The target was a PucR C-terminal helix-turn-helix domain-containing protein from Actinomycetes, possibly represented here by just one of its domains.

Target sequence: MPARSALVARIVRPLAEAGGGELLRTATAYLDGGRNLEATARVLFVHPNTVRYRLGRIAVLTGYDLGDPHDADTVHLAIRLGRLAEAGISGTASVARS

Starting binder, a 93-residue minibinder: SEELREMRKEFERDFRESLARFDDEEEEEYKKEAREIFREYKKAETVEELKELLARAEKLIKSEEASEEIKGAFGDLITLLEMKIDEIEEAEQ

Here is the predicted structure of the unmutated complex.
């Protein structure tokens, strides 16, 4: 498995599975939106304390603190790669894996 | 911790006020379920009870029919449930 696929599986899968997928939605909105807690709460229609609590959960599940710019970049990359895989943009690699 | 409990009780109050403002009649069944889970959350004393409520709320947040505001309410309810579980587990250490 390419290193990109392993990163996606280690980060994206746990976030997608926990909380009915809400941790992945929260990480995605937070990172896409410039790491602004209150803007994220508004986008998700939740209380800011929900976002704060979920960011703590994300750190526990993945080992990456999204308040740290390097960790945030890593998680953001994994999320973007996961989107590309779902859209079939990595389809050549996906077909070859069969 | 005392800080987790205080934060949860303040959040709980904000959530109750938010539930009271739901006035969309098309989503009455979701509102009834959120109110019922919230009522049982307040009474729940065990992690097992709270996990059953958590499973109910998680199922509903996945609904394609519910508005984003309803899904947000279930997201907040899930957070309250998880905070209460954390409090109980901390107290048992």
């Amino acid at each position: 498995m390419p290193a990109r696929s392993a990163l996606v599986a280690r980060i994206v899968r746990p976030l997608a599975e926990a909380g009915g997928g809400e941790l992945l939605r929260t990480a995605t909105a937070y990172l896409d939106g410039g790491r602004n807690l209150e803007a994220t709460a508004r986008v998700l229609f939740v209380h800011p304390n929900t976002v704060r609590y979920r960011l703590g959960r994300i750190a526990v599940l993945t080992g990456y603190d999204l308040g740290d710019p390097h960790d945030a970049d890593t998680v953001h990359l994994a999320i973007r790669l996961g989107r590309l895989a779902e859209a079939g943009i990595s389809g050549t690699a996906s077909v070859a894996r069969s | 911790s005392e800080e987790l409990r205080e934060m949860r009780k303040e959040f709980e109050r904000d959530f109750r006020e938010s539930l009271a403002r739901f006035d969309d009649e098309e989503e009455e069944e979701y509102k009834k379920e959120a109110r019922e889970i919230f009522r049982e959350y307040k009474k729940a004393e065990t992690v097992e009870e709270l996990k059953e409520l958590l499973a109910r709320a998680e199922k509903l947040i996945k609904s394609e029919e519910a508005s984003e505001e309803i899904k947000g309410a279930f997201g907040d309810l899930i957070t309250l449930l998880e905070m209460k579980i954390d409090e109980i587990e901390e107290a048992e250490q």

The site centred on the target's Phe45, Val46 and His47 loop and the following helix, which carried Asn49, Thr50, Tyr53 and Arg54, with Glu22 and Arg25 nearby. Binder helix 4 lay across this surface, flanked by helices 1 and 3. All structures and binding outcomes here were predicted from models of the interface, and none was measured. Each candidate was built from and compared with the reference, the best design so far. Mutations always refer to the binder.

The first candidate, E58I/G72P, was a far poorer predicted binder. In the reference, Glu58 on binder helix 3 lay against target Gly19, and Gly72 on helix 4 grazed target Leu44, Phe45 and Val46. The mutant could not be placed with confidence. Proline lacks the backbone NH needed for helical hydrogen bonding, making it a plausible cause, but the two mutations were not separated.

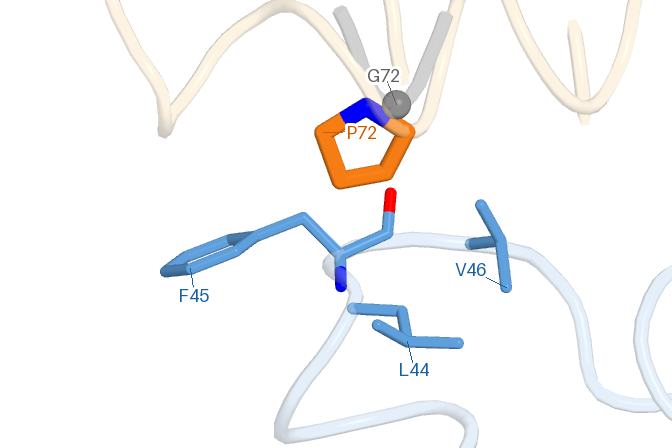
G72P laid onto the reference pose near target Leu44, Phe45 and Val46, with the old side chain gray, the new one orange and target residues blue. Only one of the repeated predictions is pictured each time, with dashes for its possible hydrogen bonds; the discussion ignores those that don't recur across predictions.

E68L left predicted binding about the same. Glu68, on binder helix 4, had formed a salt bridge with target Arg25 and rested against Phe45. Leucine gave up the charge pair but kept the ring contact, suggesting that the salt bridge contributed little.

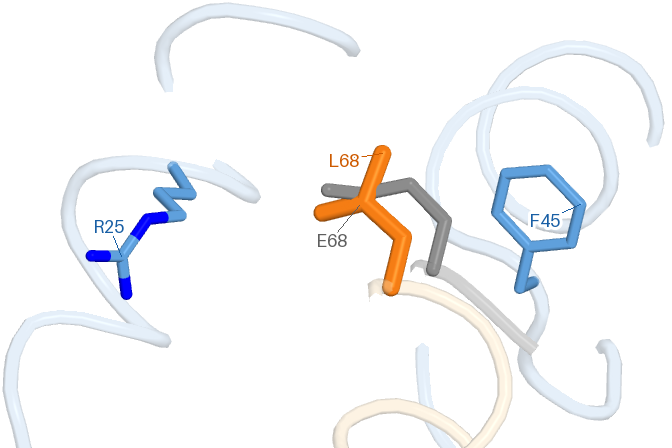
E68L with target Arg25 and Phe45.

With D76W, the modelled interaction became much weaker. Asp76, on binder helix 4, had nestled against target Val46 and His47, hydrogen bonding to the His47 backbone and to Thr50. No reliable pose emerged with tryptophan, whose large ring could not be expected to reproduce the bonds of a compact carboxylate.

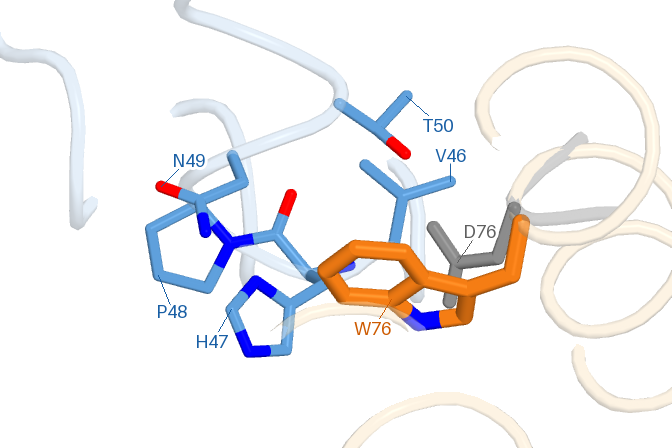
D76W laid onto the reference pose, with target Val46, His47, Pro48, Asn49 and Thr50.

G72F was predicted to impair binding severely, and its placement was uncertain. The light contact between binder Gly72 and target Leu44, Phe45 and Val46 might have looked like room for a hydrophobic group. More likely, the helix passed so close to the target there that a phenyl ring could not fit.

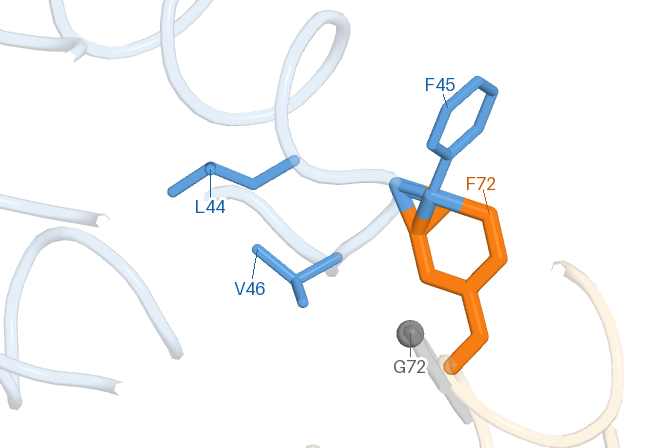
G72F with target Leu44, Phe45 and Val46.

D76I made binding far less likely, by the model, and gave no dependable pose. Isoleucine is much smaller than tryptophan, but its side chain likewise cannot accept hydrogen bonds from the target's His47 backbone or Thr50. This pointed to a need for polar chemistry at binder position 76, beyond a suitable size.

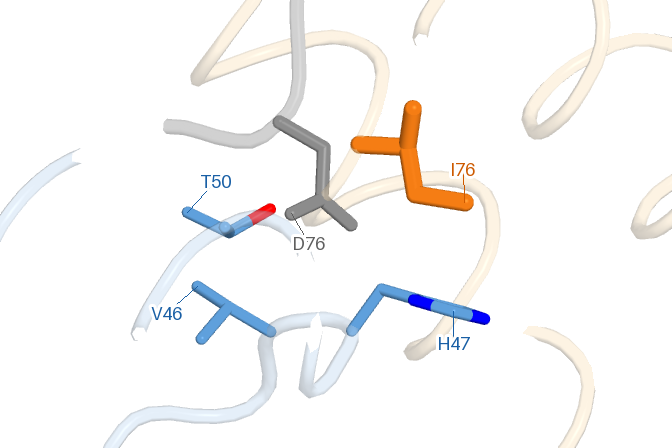
D76I with target Val46, His47 and Thr50.

For E68Q, the modelled interaction was essentially unchanged. The neutral amide lost the salt bridge to target Arg25 and stayed against Phe45. Elsewhere, binder Phe11 gained contact with target Thr50, while binder Glu69 slipped off Phe45. Again, the negative charge at position 68 appeared dispensable.

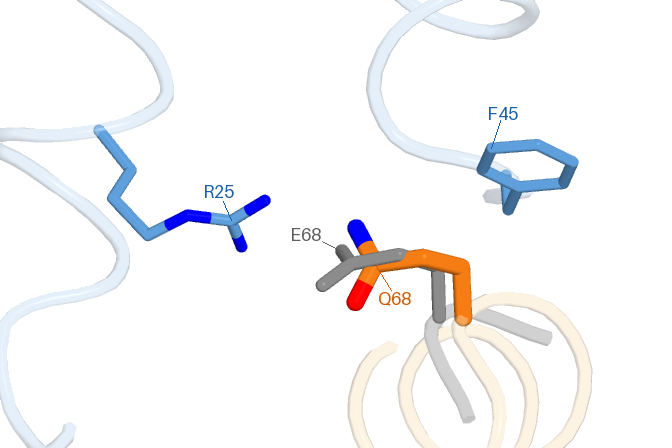
E68Q with target Arg25 and Phe45.

G72T produced a much poorer predicted binder, for which the model settled on no trustworthy arrangement. Threonine is modest in size, but it branches right beside the backbone. Even that bulk may have been too much where binder Gly72 had skimmed target Leu44, Phe45 and Val46.

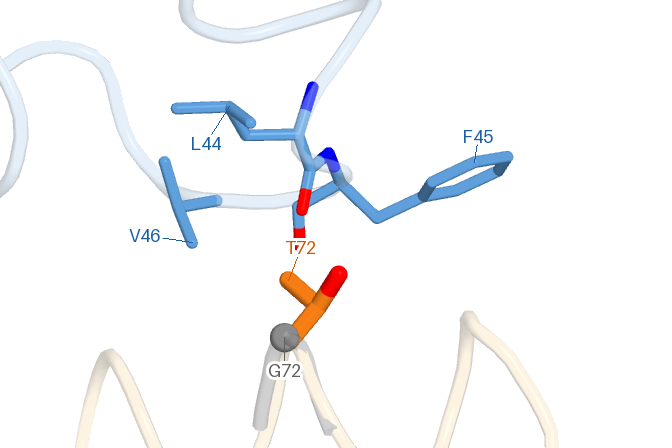
G72T laid onto the reference pose near target Leu44, Phe45 and Val46.

The double mutation E68Y/T79F sharply weakened the modelled interaction and left the pose unresolved. It replaced both the Glu68 side chain that paired with target Arg25 and the hydroxyl of Thr79, on binder helix 4. Thr79 had hydrogen bonded to target Thr50 and fitted against Thr50 and Tyr53. Given the earlier tolerance at position 68, crowding by Phe79 seemed the likelier cause, though neither aromatic mutation was tested alone.

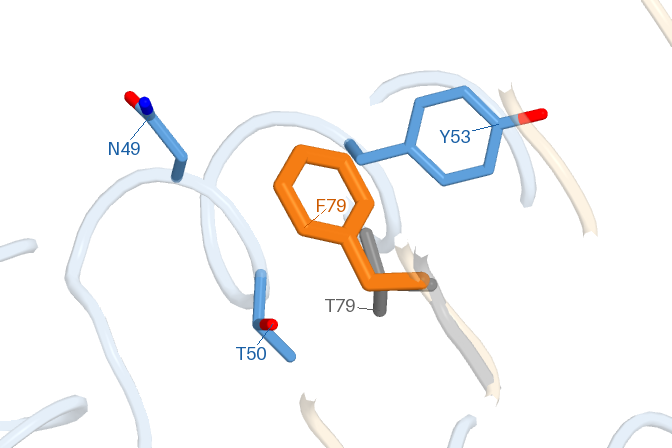
T79F laid onto the reference pose, with target Asn49, Thr50 and Tyr53.

F11Y/E82R was predicted to impair binding. On binder helix 1, Tyr11 kept phenylalanine's contacts with target His47 and Asn49 and added a hydrogen bond to Thr50. On helix 4, Arg82 still touched target Tyr53, but lost the backbone hydrogen bond Glu82 had made to it and brought a positive charge near target Arg57. Either repulsion or the cost of burying a hydroxyl could have outweighed the new bond.

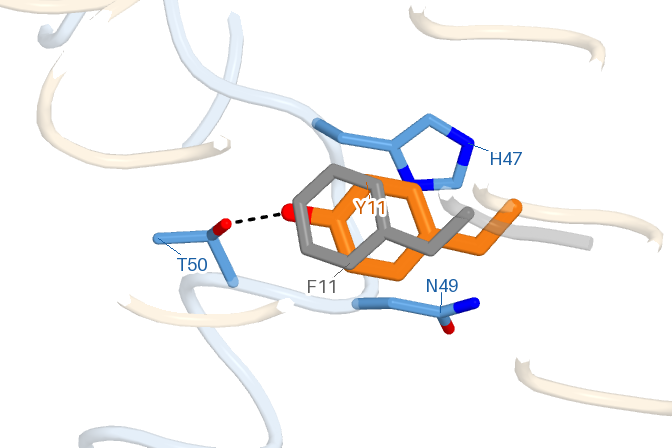
F11Y with target His47, Asn49 and Thr50.

G75S strengthened the modelled interaction. Gly75, on binder helix 4, had only brushed target Thr50 and Arg54. Serine hydrogen bonded to target Glu22 and Arg54, with a further backbone hydrogen bond to Arg54. Binder Phe11 also gained contact with Thr50, while Glu69 drew back from Phe45. A small hydroxyl, able both to donate and to accept, seemed well suited to these oppositely charged target residues. This candidate became the reference, carrying Ser75 forward.

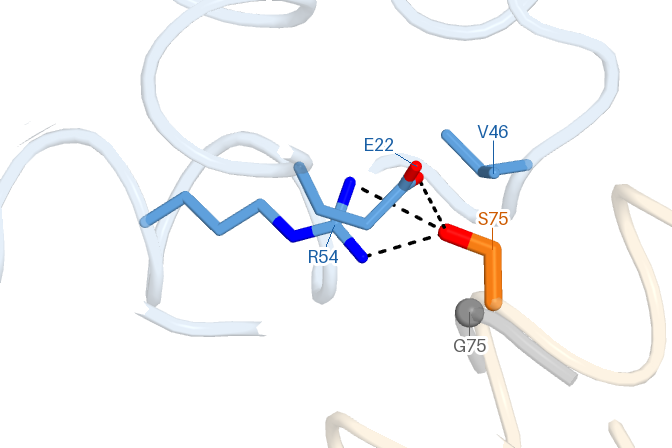
G75S with target Glu22, Val46 and Arg54.

E68R made little difference to predicted binding. In the new reference, binder Glu68 touched target Phe45 but no longer paired with Arg25. Arginine kept the ring contact, probably through its aliphatic stem, and binder Glu69 returned to Phe45. Position 68 thus tolerated even a reversal of charge.

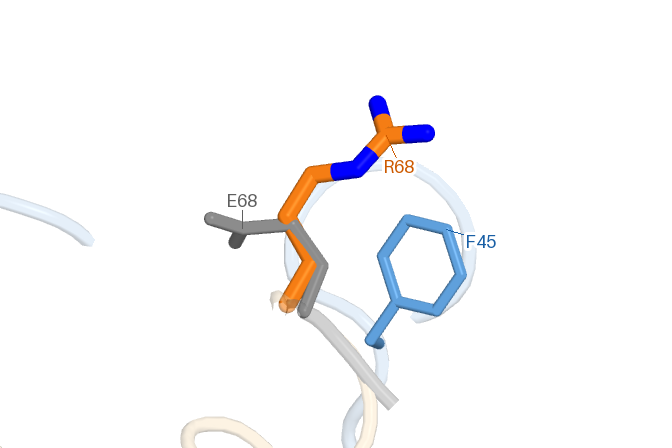
E68R with target Phe45.

E82R, on its own, was about as likely to bind as the reference, by the model. Binder Glu82 now had a salt bridge with target Arg57, which arginine replaced with neighbouring like charges while staying against Tyr53. Binder Ile61 and Ser75 also lost their contacts with target Glu22, and the Ser75 backbone bond to Arg54 disappeared. The contacts did not explain why these losses cost so little. The result cast suspicion on Tyr11 in the earlier pair, although the reference had since changed.

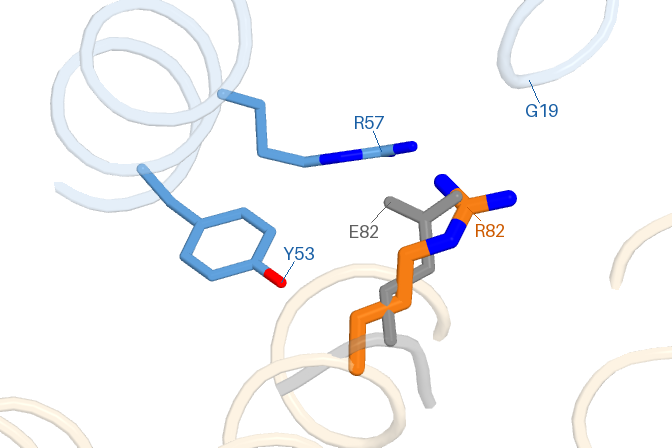
E82R with target Gly19, Tyr53 and Arg57.

E68R/D76A was far less likely to bind, by the model, and the binder moved to a different pose. Arg68 left target Phe45 for Gly63 and Tyr64, bonding to the Gly63 backbone and pairing with target Asp71, close to the like charge of target Arg10. Ala76 only grazed target Gly56 and Val60. Since E68R alone had been neutral, the loss pointed to D76A, which removed the carboxylate that had apparently anchored the binder at target His47 and Thr50.

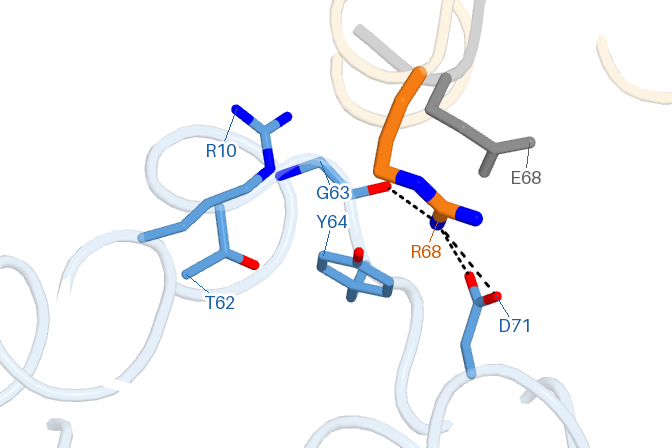
E68R with target Arg10, Thr62, Gly63, Tyr64 and Asp71, the reference binder laid onto the new pose.

With F11R/D14M, the modelled interaction weakened, and the pose again changed. Binder Phe11 had covered target His47, Asn49 and Thr50, while Asp14, also on helix 1, had leaned on His47 and hydrogen bonded to it. Arg11 scarcely reached Asn49, and Met14 made no consistent target contact. Helix 1 seemed to have lost its hold on His47, but the blame could not be divided between the mutations.

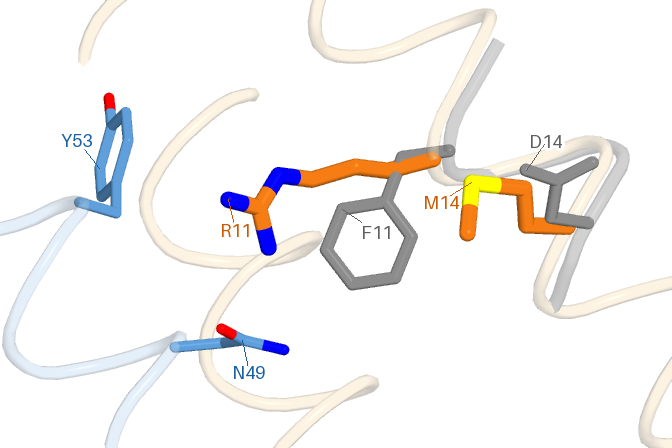
F11R/D14M with target Asn49 and Tyr53, the reference binder laid onto the new pose.

E69V/T79N was a much poorer predicted binder. Val69, on binder helix 4, made fuller contact with target Phe45 than glutamate had. Asn79 remained against target Thr50 and Tyr53 but lost the hydrogen bond to Thr50. Binder Met7 also came away from target Asn49, and binder Glu82 from Tyr53. Asparagine may have fitted this central position badly, or valine, a poor helix former, may have disturbed the helix; the pair could not distinguish these explanations.

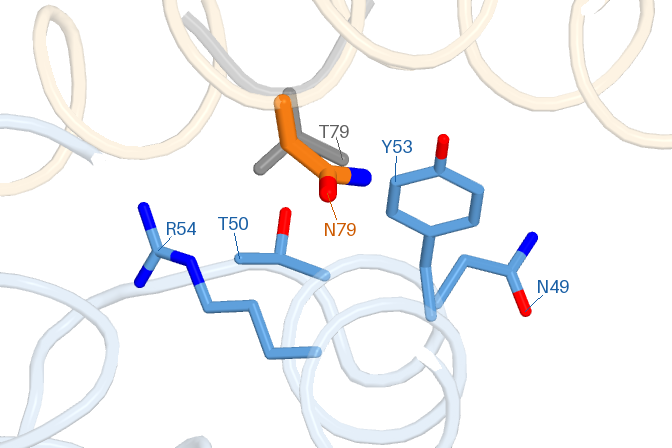
T79N with target Asn49, Thr50, Tyr53 and Arg54.

F11M/E68L was predicted to improve binding. Met11 kept the contacts with target His47 and Asn49 but not Thr50, and Leu68 lay on Phe45 as glutamate had. Binder Met7 gained a backbone hydrogen bond to target Asn49 and contacts with Arg52 and Tyr53. Binder Thr79 lost its hydrogen bond to Thr50, so that bond was apparently not essential. Flexible methionine may have let helix 1 settle more closely than the rigid ring had. E68L had been neutral in the starting design, which hinted at Met11 as the source of the gain, but F11M was never tested alone. Both mutations were carried into the new reference.

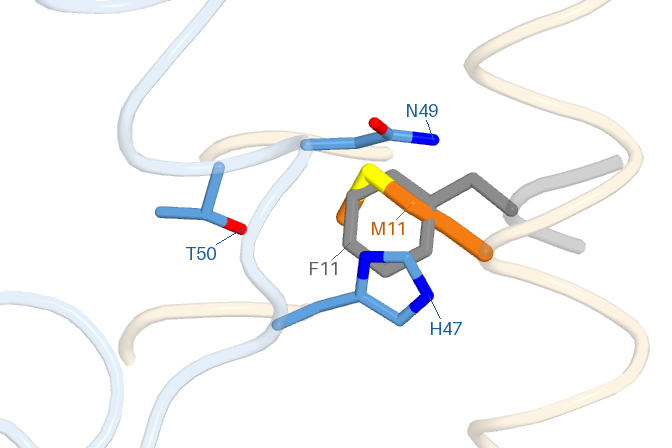
F11M with target His47, Asn49 and Thr50.

G72M greatly weakened the modelled interaction. Methionine made firmer contact with target Phe45 than glycine had, but no longer touched Leu44 or Val46. Binder Glu69 lost its contact with Phe45, while binder Asp86 gained packing against target Tyr53. These small shifts did not account for so large a drop. Together with the other substitutions at position 72, the result suggested that added bulk kept helix 4 from seating properly.

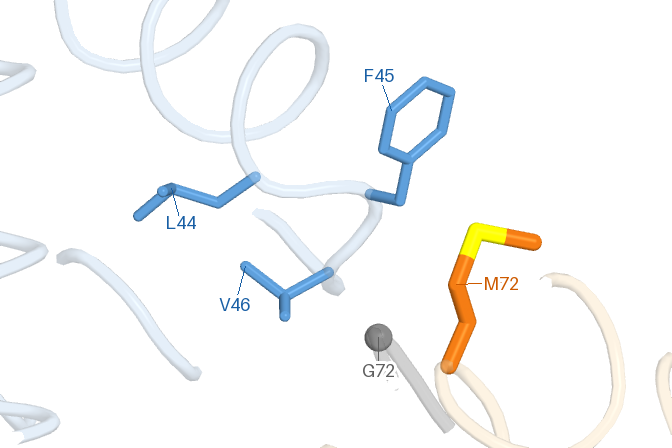
G72M with target Leu44, Phe45 and Val46.

The best design overall carried F11M/E68L/G75S. It was a far better predicted binder than the starting design, and its interface was modelled with confidence.

Final sequence: SEELREMRKEMERDFRESLARFDDEEEEEYKKEAREIFREYKKAETVEELKELLARAEKLIKSEEASLEIKGAFSDLITLLEMKIDEIEEAEQ

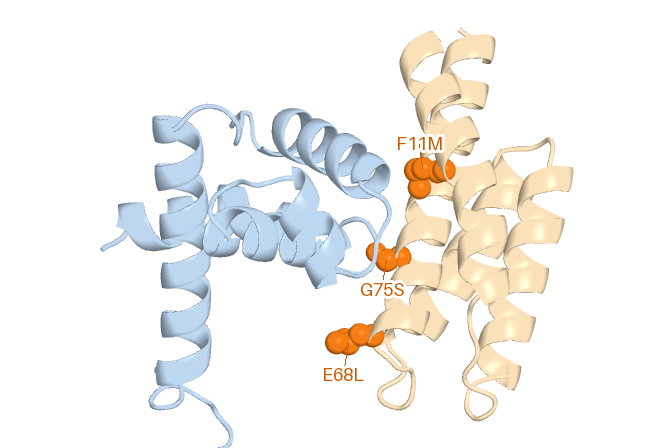
The whole final complex, with the target pale blue, the binder pale orange and the side chains that differ from the start as orange spheres.

Taken together, the predictions favored a closely seated helix 4 with small, precisely placed side chains. Binder Asp76 supplied hydrogen bonds to the target's His47 backbone and Thr50, and no nonpolar replacement was tolerated. Position 72 favored glycine, which left room for the target around Phe45. Position 75 favored serine, linking target Glu22 and Arg54. Threonine remained the supported choice at 79, touching target Thr50 and Tyr53 and finally hydrogen bonding to Arg54, although its replacements were tested only in pairs.

On helix 1, the best model had the flexible, nonpolar Met7 and Met11 against target Asn49 and its neighbours, with binder Asp14 hydrogen bonding to target His47 and binder Glu10 to Asn49. Target Tyr53 was surrounded by binder Leu4, Met7, Thr79, Glu82, Met83 and Asp86. Positions 68 and 82 were permissive, and their salt bridges appeared optional. The predictions argued against adding bulk at 72, removing the carboxylate at 76, or assuming that an extra contact meant a better binder, and they advised caution with larger residues at 79 and with tyrosine or arginine at 11.